Editing an antibody against an eL8/eL30/eS12/Gadd45 domain protein

The target is a ribosomal protein eL8/eL30/eS12/Gadd45 domain-containing protein from Bacillota.

Target sequence: MSLDDIRQAKKKTVGTNQTLKALRQPSGRVVCVYVAKDAEPRVTEPVVQLASKLGVPIEWVDTMRQLGKACGIEVGAASACILAE

Starting antibody Fv, numbered sequentially along each chain: VH: DVQLQESGPSLVKPSQTLSLTCSVTGDSVSNYAWSWIRKFPGNRLEYMGYVRFDGGVVYNPSLKSRISITRDTSKNQYYLDLNSVTTEDTATYYCANSPFDYWGQGTLVTVSA VL: DIVLTQSPATLSVTPGNSVSLSCRASQSVLRLLHWYQQKSHESPRLLIKFAKSRHSGIPSRFSGSGSGTDFTLSINSVETEDFGMYFCQQAFKLPRTFGGGTKLEIK

A model of the two together, with the target as the first chain:
Amino acid sequence: MSLDDIRQAKKKTVGTNQTLKALRQPSGRVVCVYVAKDAEPRVTEPVVQLASKLGVPIEWVDTMRQLGKACGIEVGAASACILAE
Amino acid sequence: DVQLQESGPSLVKPSQTLSLTCSVTGDSVSNYAWSWIRKFPGNRLEYMGYVRFDGGVVYNPSLKSRISITRDTSKNQYYLDLNSVTTEDTATYYCANSPFDYWGQGTLVTVSA
Amino acid sequence: DIVLTQSPATLSVTPGNSVSLSCRASQSVLRLLHWYQQKSHESPRLLIKFAKSRHSGIPSRFSGSGSGTDFTLSINSVETEDFGMYFCQQAFKLPRTFGGGTKLEIK
């Protein structure tokens, strides 16, 4: 998965709380998680751990600014995910 | 409380397929990713691959032509098939969840003529 | 593949003394480095996740430090049940890889 994929995704979450909520859904509709390398580890580690438990692929993005921009927001994002249609 | 138990043959001949079963209790194989790891003589650990919560698989590229990981959700089991084994595949095989806080007891598989 | 080099290969210690075990990665793994203990005739046990976070039920004498390429597992006041093998494992890049291990043995 690439930054283009989350940019174009119709169903996605932006931000760590929303991404965690999506990962916790029993249906398991999360396709891919994006995590910024420069985000505070305390904030992103729960996302990484849960995605790993599920086997959901993690795409590492160099900066929060790049991820936020790809998601269409004016601020940085620590994590985000794509949901299945 | 999740428990994992490996089962399968302890001796396999070279060129045959090594087939193992992991039986999972305490949770559904549909809920998490489930892995196979092996430990060679000399204490080297190798991560072999996993099956995802949705049935997708991810393999170690070094094994990709020989490895298959599958599951049967009705039996709550997942499986390892390793084709074309050699004596270098002799190891203790573990099933585990990710990030490996539950491991099976391990089963030694010897590949010998 | 990311290579993890553990040193020393064997560490002899008298119970009550403190030790440090090293894990060095061939490229940065950020903080995605986990530590496992494996005692004789047992399955591996997760000790430390994300370089520094103790797993549930792990005694406070175990601690982890480091990020990037250099990581340390410290055991303060080693107890007799601590002898065995210790492995680091990176989860940053596929395939996930393990270090070669450090054997902690009684001096």

All structures and binding outcomes here come from computation, and none has been measured.

Step 1 is VH N31F + VL R96T. VH N31 only grazes target L54, and VL R96 grazes target S52. If we drop this variant, do we miss a better binder?

Prediction: No, it binds about the same. Neither new residue holds a steady contact. VH Y50 and R52 gain hydrogen bonds to the target G55 backbone, while VH F53 loses its bond to target L54 and its contact with V56, so the changes may cancel. The starting design remains the baseline.

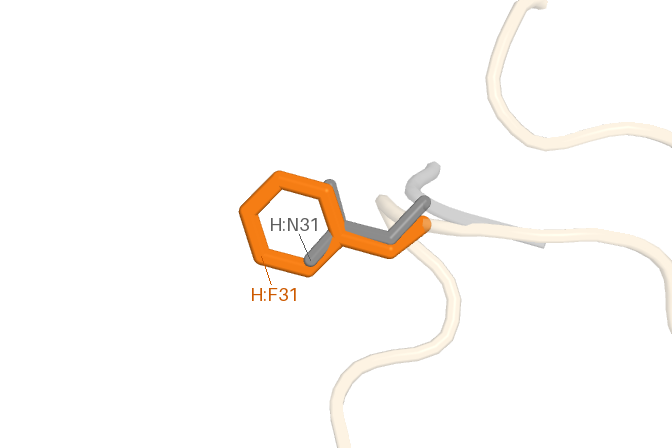
VH N31F, with the old side chain gray and the new one orange; target residues, blue in other close-ups, are too distant to appear. Throughout, dashed lines are the polar contacts of just the one model drawn; some don't hold up in repeat predictions, and the text doesn't count them.

Step 2 is VH A33G. This CDR-H1 alanine rests against target L54 and forms a backbone-to-backbone hydrogen bond with K53, at the end of a helix. Would the variant bind better or worse than the baseline?

Prediction: Far worse, with no reliable binding arrangement. Losing the methyl group may cost packing and loosen the loop in this particular design.

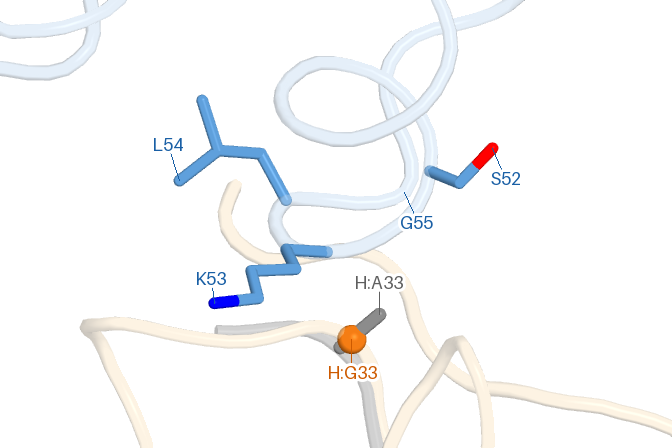
VH A33G overlaid near target K53 and L54.

Step 3 is VL F50I. The CDR-L2 phenylalanine lies against E45, V48 and Q49 on the target helix. Does the edit reduce affinity?

Prediction: Yes, sharply, and the complex becomes uncertain. Branched isoleucine probably cannot cover the helix as a flat ring does.

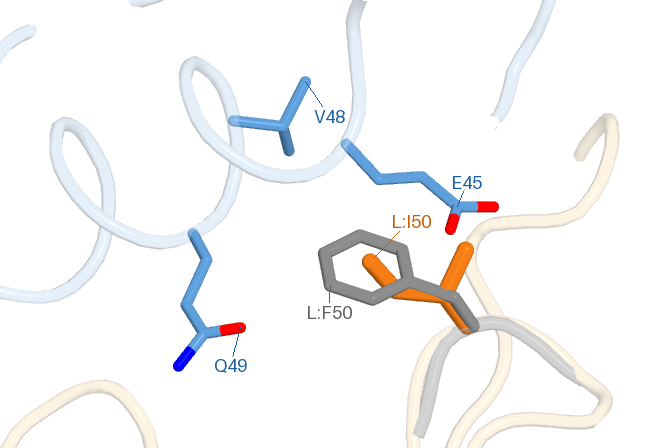
VL F50I overlaid near target E45, V48 and Q49.

Step 4 is VH F53R + VH S98R. In CDR-H2, F53 contacts target G28, L54 and V56 and makes a backbone hydrogen bond with L54. In CDR-H3, S98 bonds to the target S52 backbone. Will the binder engage more strongly?

Prediction: No, far less strongly, with no dependable placement. Long, positive side chains may fit poorly near target R29 and K53, though either edit could be responsible.

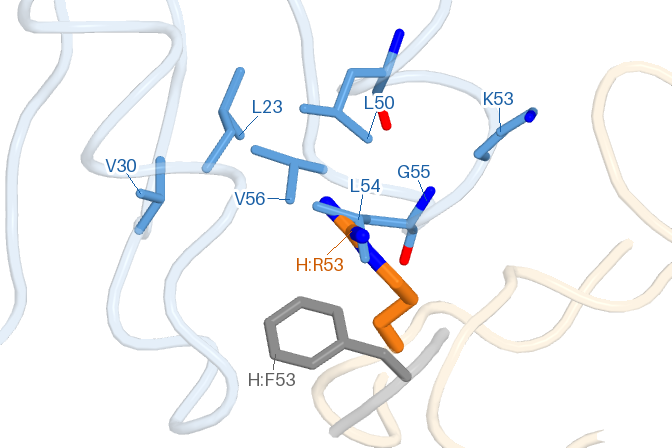
VH F53R overlaid near target V30, L54 and V56.

Step 5 is VH Y50K + VL F92N. VH Y50 covers target G55, and VL F92, in CDR-L3, leans on target W60. What would happen to binding?

Prediction: It would probably weaken greatly. No convincing complex emerges. Two aromatic surfaces vanish together, so their separate importance is unknown.

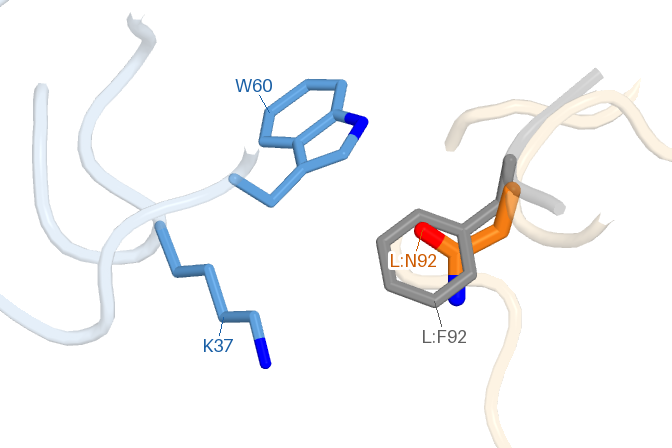
VL F92N overlaid near target K37 and W60.

Step 6 is VL F50L + VL S53R. F50 sits on the target helix, while S53 just brushes target E45. Does the binder attach better afterward?

Prediction: No, it attaches less well, and in a different orientation. VL L50 skims target P57 and E59, and VL R53 forms a salt bridge with E59. That charge pair apparently cannot make up for the lost arrangement.

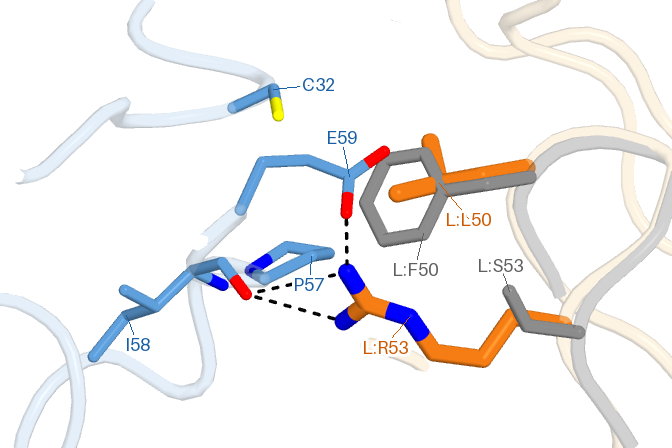
VL F50L + VL S53R near target P57 and E59, with the old binder overlaid.

Step 7 is VH Y32Q + VH A33G. Y32 lies along target K53, and A33 bonds to that lysine's backbone and touches target L54. Would discarding this pair mean missing a better binder?

Prediction: No, binding declines. The antibody shifts, with VH Q32 against target P26 and VH G33 barely reaching it. Trimming both neighbors may leave this design too little grip on the helix end.

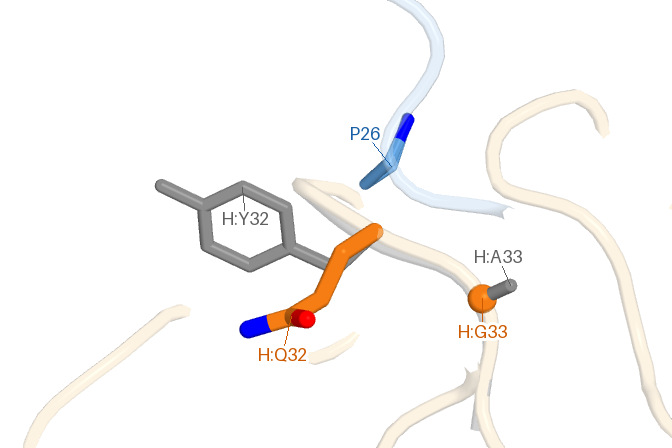
VH Y32Q + VH A33G near target P26, with the old binder overlaid.

Step 8 is VL F50M, again replacing the ring on target E45, V48 and Q49. Is this better or worse than the baseline?

Prediction: Worse. The binder relocates, and VL M50 meets target C32 and P57. Hydrophobicity alone seems insufficient to hold the original site.

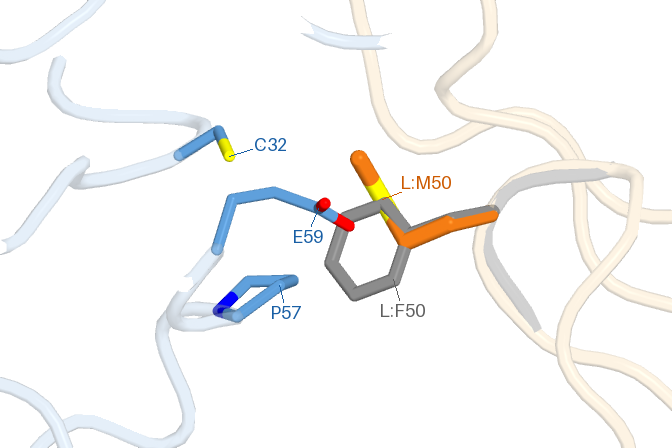
VL F50M near target C32 and P57, with the old binder overlaid.

Step 9 is VH P99D. This CDR-H3 proline presses against target K53. Does aspartate reduce affinity?

Prediction: Yes, severely, leaving no trustworthy complex. An acid beside a lysine looks attractive, but proline's rigidity and nonpolar surface probably matter more.

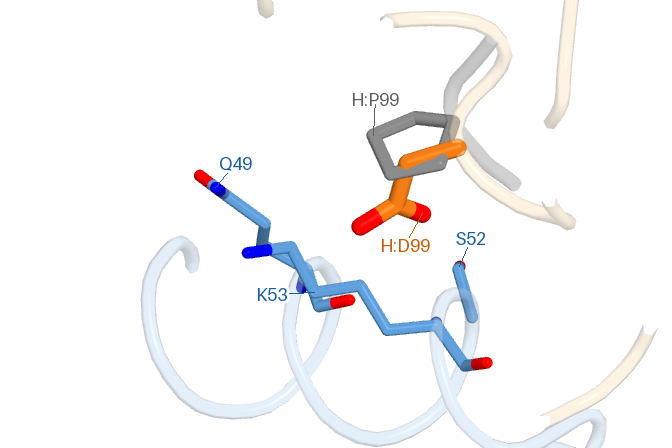
VH P99D overlaid near target Q49, S52 and K53.

Step 10 is VH S30T + VH F53Y. S30 has no lasting target contact, while F53 sits among target G28, L54 and V56. Will the binder engage more strongly?

Prediction: Yes, more strongly, and this becomes the baseline. VH Y53 keeps the L54 and V56 contacts and adds hydrogen bonds to the backbone of target G28 and V30. VH R52 gains bonds to the target backbone at V30 and V31, and VH Y50 at G55, while VL F50 leaves target E45. VH T30 makes no steady contact, so the tyrosine hydroxyl is the likelier cause, although it is not tested alone.

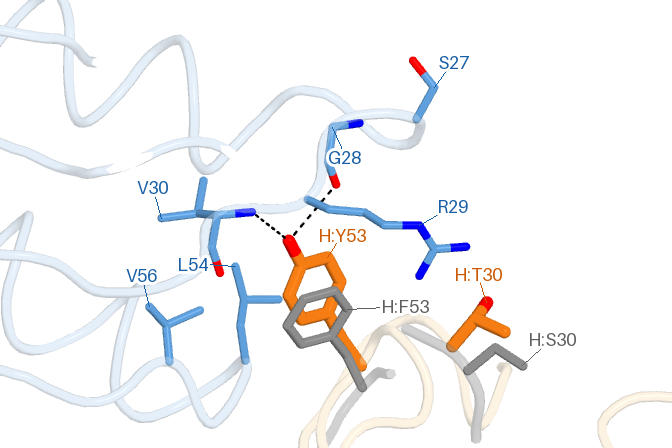
VH S30T + VH F53Y near target G28, V30, L54 and V56.

Step 11 is VL R31T + VL L32I, both in CDR-L1. In the new baseline, R31 forms a salt bridge with target E45, and L32 touches target V48 and W60. What would happen to binding?

Prediction: Probably little change, although the binder sits differently. VL T31 hydrogen-bonds to target D5, and VL I32 contacts target V31. The new contacts may simply offset the old, and the baseline stays.

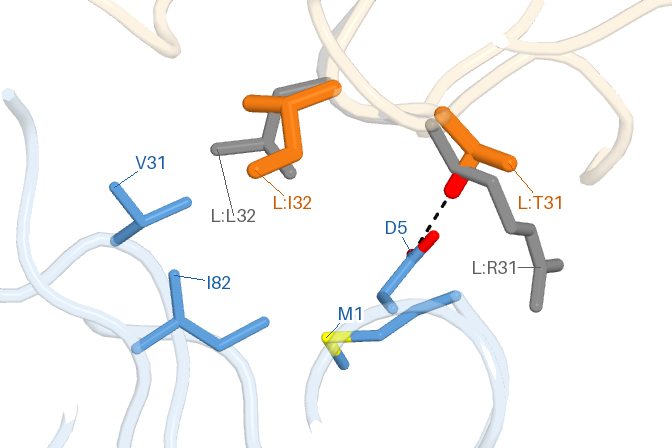
VL R31T + VL L32I near target D5 and V31, with the old binder overlaid.

Step 12 is VH A33G + VL L32E. VH A33 makes its backbone bond with target K53, and VL L32 touches target V48 and W60. Does the binder attach better than before?

Prediction: Yes, it attaches better, and both edits join the baseline. VH G33 keeps the K53 bond, and VL E32 touches W60 but not V48. VH R52 stops packing against target G55 and V56. These contacts do not explain the gain. Glycine is unfavorable in steps 2 and 7, so its effect may depend on context, or the glutamate may outweigh it.

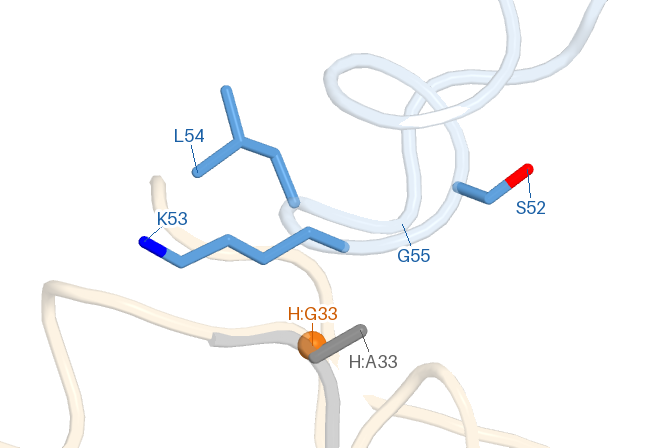
VH A33G near target K53 and L54.

Step 13 is VH S98R + VL E32Y. VH S98 now rests against target K53, and VL E32 against target W60. Would passing over this variant cost us a better binder?

Prediction: No, binding declines steeply, and the placement is unresolved. Both replacements are bulkier and may crowd the interface. S98R also appears in step 4, but never alone.

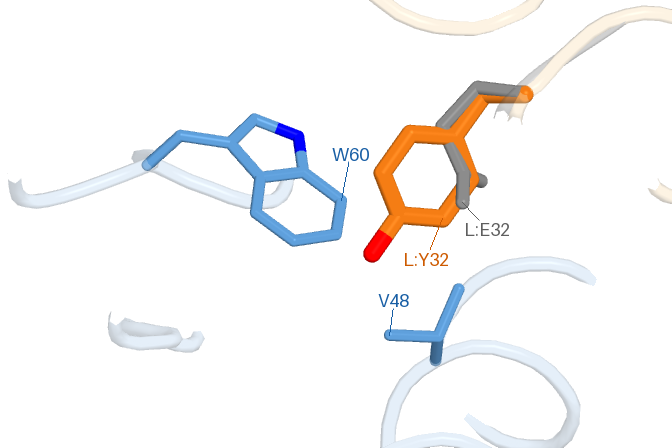
VL E32Y overlaid near target V48 and W60.

Step 14 is VL F50Y, adding a hydroxyl to the ring on target V48 and Q49. Would it bind better or worse than the baseline?

Prediction: Far worse. VL Y50 retains only Q49. Farther away, VH Y50 loses its hydrogen bond to target G55, and VH D54 its salt bridge with target R29. The hydroxyl may nudge the whole antibody out of register.

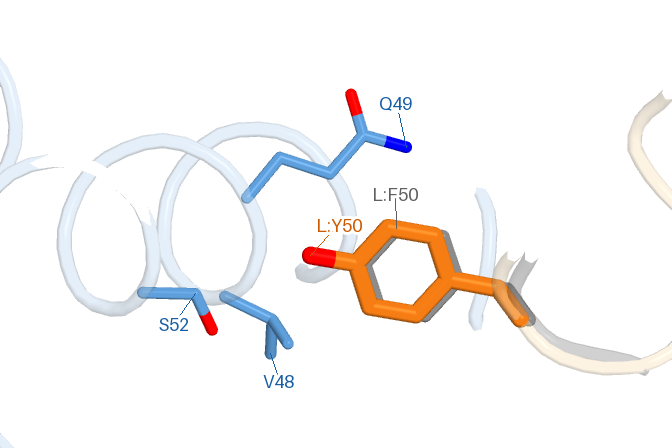
VL F50Y near target V48, Q49 and S52.

Step 15 is VH Y53W. The tyrosine bonds to the backbone of target G28, V30 and L54 and packs against L54 and V56. Does tryptophan reduce affinity?

Prediction: Yes, greatly. VH W53 keeps the L54 and V56 contacts and touches target R29, but the bonds to G28 and V30 disappear, as does the VH D54 salt bridge with R29. The larger ring probably fits less well and cannot stand in for the hydroxyl.

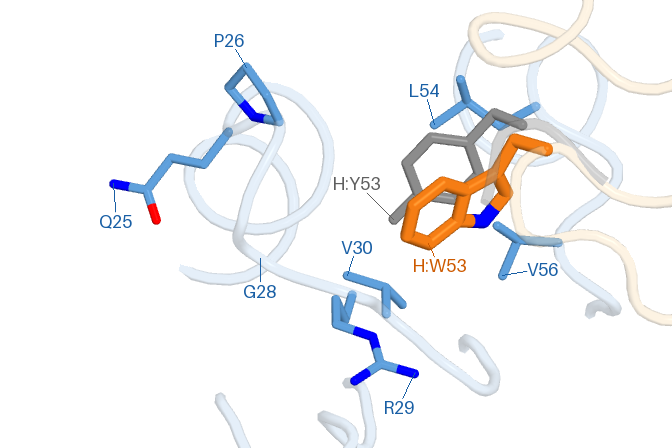
VH Y53W near target G28, R29, V30, L54 and V56.

Step 16 is VH R52L. This CDR-H2 arginine hydrogen-bonds to the backbone of target V30 and V31. Will leucine let the binder engage more strongly?

Prediction: No, less strongly. VH L52 settles against target G55 and V56, and VH G33 gains a backbone bond with target L54. These additions seem worth less than arginine's hydrogen bonds.

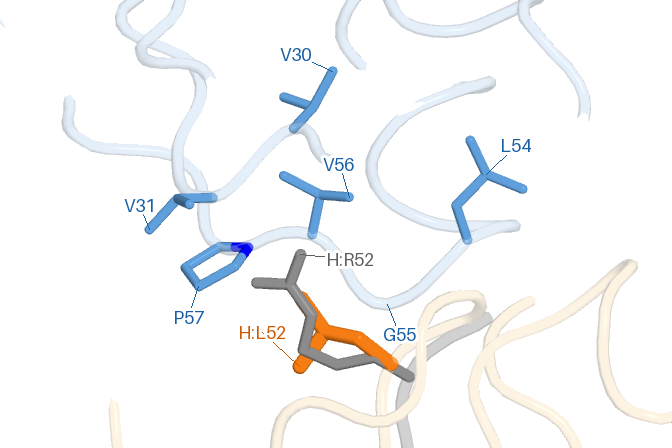
VH R52L near target V30, V31, G55 and V56.

Step 17 is VH Y53L + VL E32W. VH Y53 links target G28 and V30 with L54 and V56, while VL E32 touches target W60. What would happen to binding?

Prediction: It would probably weaken drastically, with no credible complex. Leucine lacks both ring and hydroxyl, and tryptophan may be too large beside target W60. Either could account for the loss.

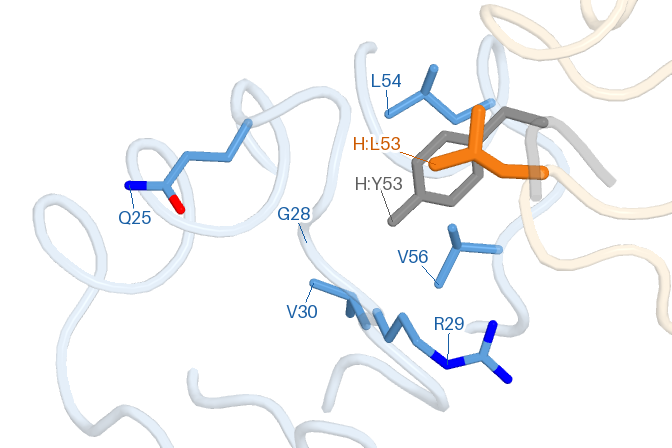
VH Y53L overlaid near target G28, V30, L54 and V56.

Step 18 is VH Y32Q, replacing the tyrosine that lies along target K53. Does the binder attach better afterward?

Prediction: Yes, it attaches better, and the edit is kept. VH Q32 still contacts K53, and VH S98 regains its hydrogen bond to the target S52 backbone. The slimmer side chain may let the loops settle closer. Step 7 contains the same Q32 and G33, so the edits acquired since then evidently change how that pair behaves.

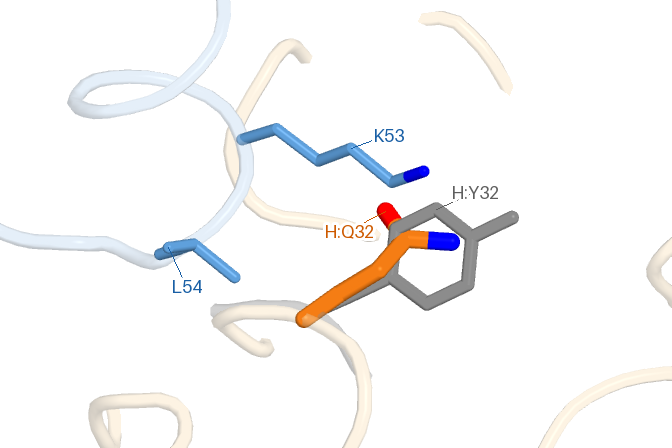
VH Y32Q near target K53 and L54.

This last baseline is the best design overall, carrying VH S30T + VH Y32Q + VH A33G + VH F53Y + VL L32E. It is predicted to bind far better than the start, with a confidently modelled interface.

Final sequence: VH: DVQLQESGPSLVKPSQTLSLTCSVTGDSVTNQGWSWIRKFPGNRLEYMGYVRYDGGVVYNPSLKSRISITRDTSKNQYYLDLNSVTTEDTATYYCANSPFDYWGQGTLVTVSA VL: DIVLTQSPATLSVTPGNSVSLSCRASQSVLRELHWYQQKSHESPRLLIKFAKSRHSGIPSRFSGSGSGTDFTLSINSVETEDFGMYFCQQAFKLPRTFGGGTKLEIK

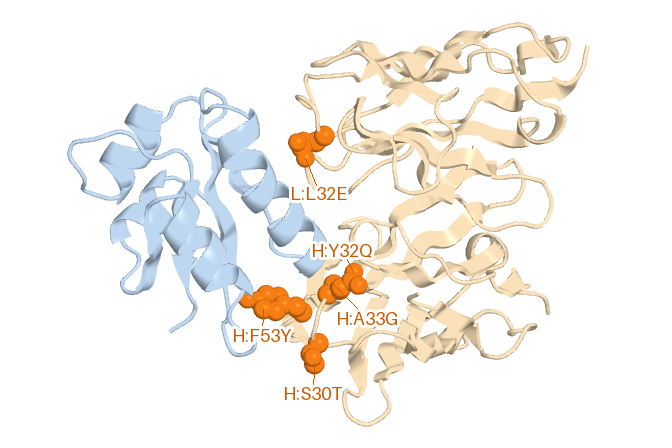
The final complex, with the target pale blue, the binder pale orange and the changed side chains as orange spheres.

The predictions favor a binder that grips the target's helix end, S52 to G55, and the nearby stretch from G28 to V31, largely through backbone hydrogen bonds. They favor tyrosine at VH 53 for packing and hydrogen bonding, and arginine at VH 52 to reach the backbone. VH Y50 covers target G55, and VH D54 pairs with target R29. Around target K53, the preferred set is compact: VH Q32, G33, S98 and P99, with the first two favorable only in the later background.

On VL, the predictions favor phenylalanine at position 50 against the target helix, ahead of every replacement tried, even tyrosine. VL L30, E32 and F92 gather around target W60, though their individual contributions are unresolved. They argue against tryptophan at VH 53, leucine at VH 52 and aspartate at VH 99 and, less certainly because the edits come in pairs, against arginine at VH 98 and large aromatic rings at VL 32.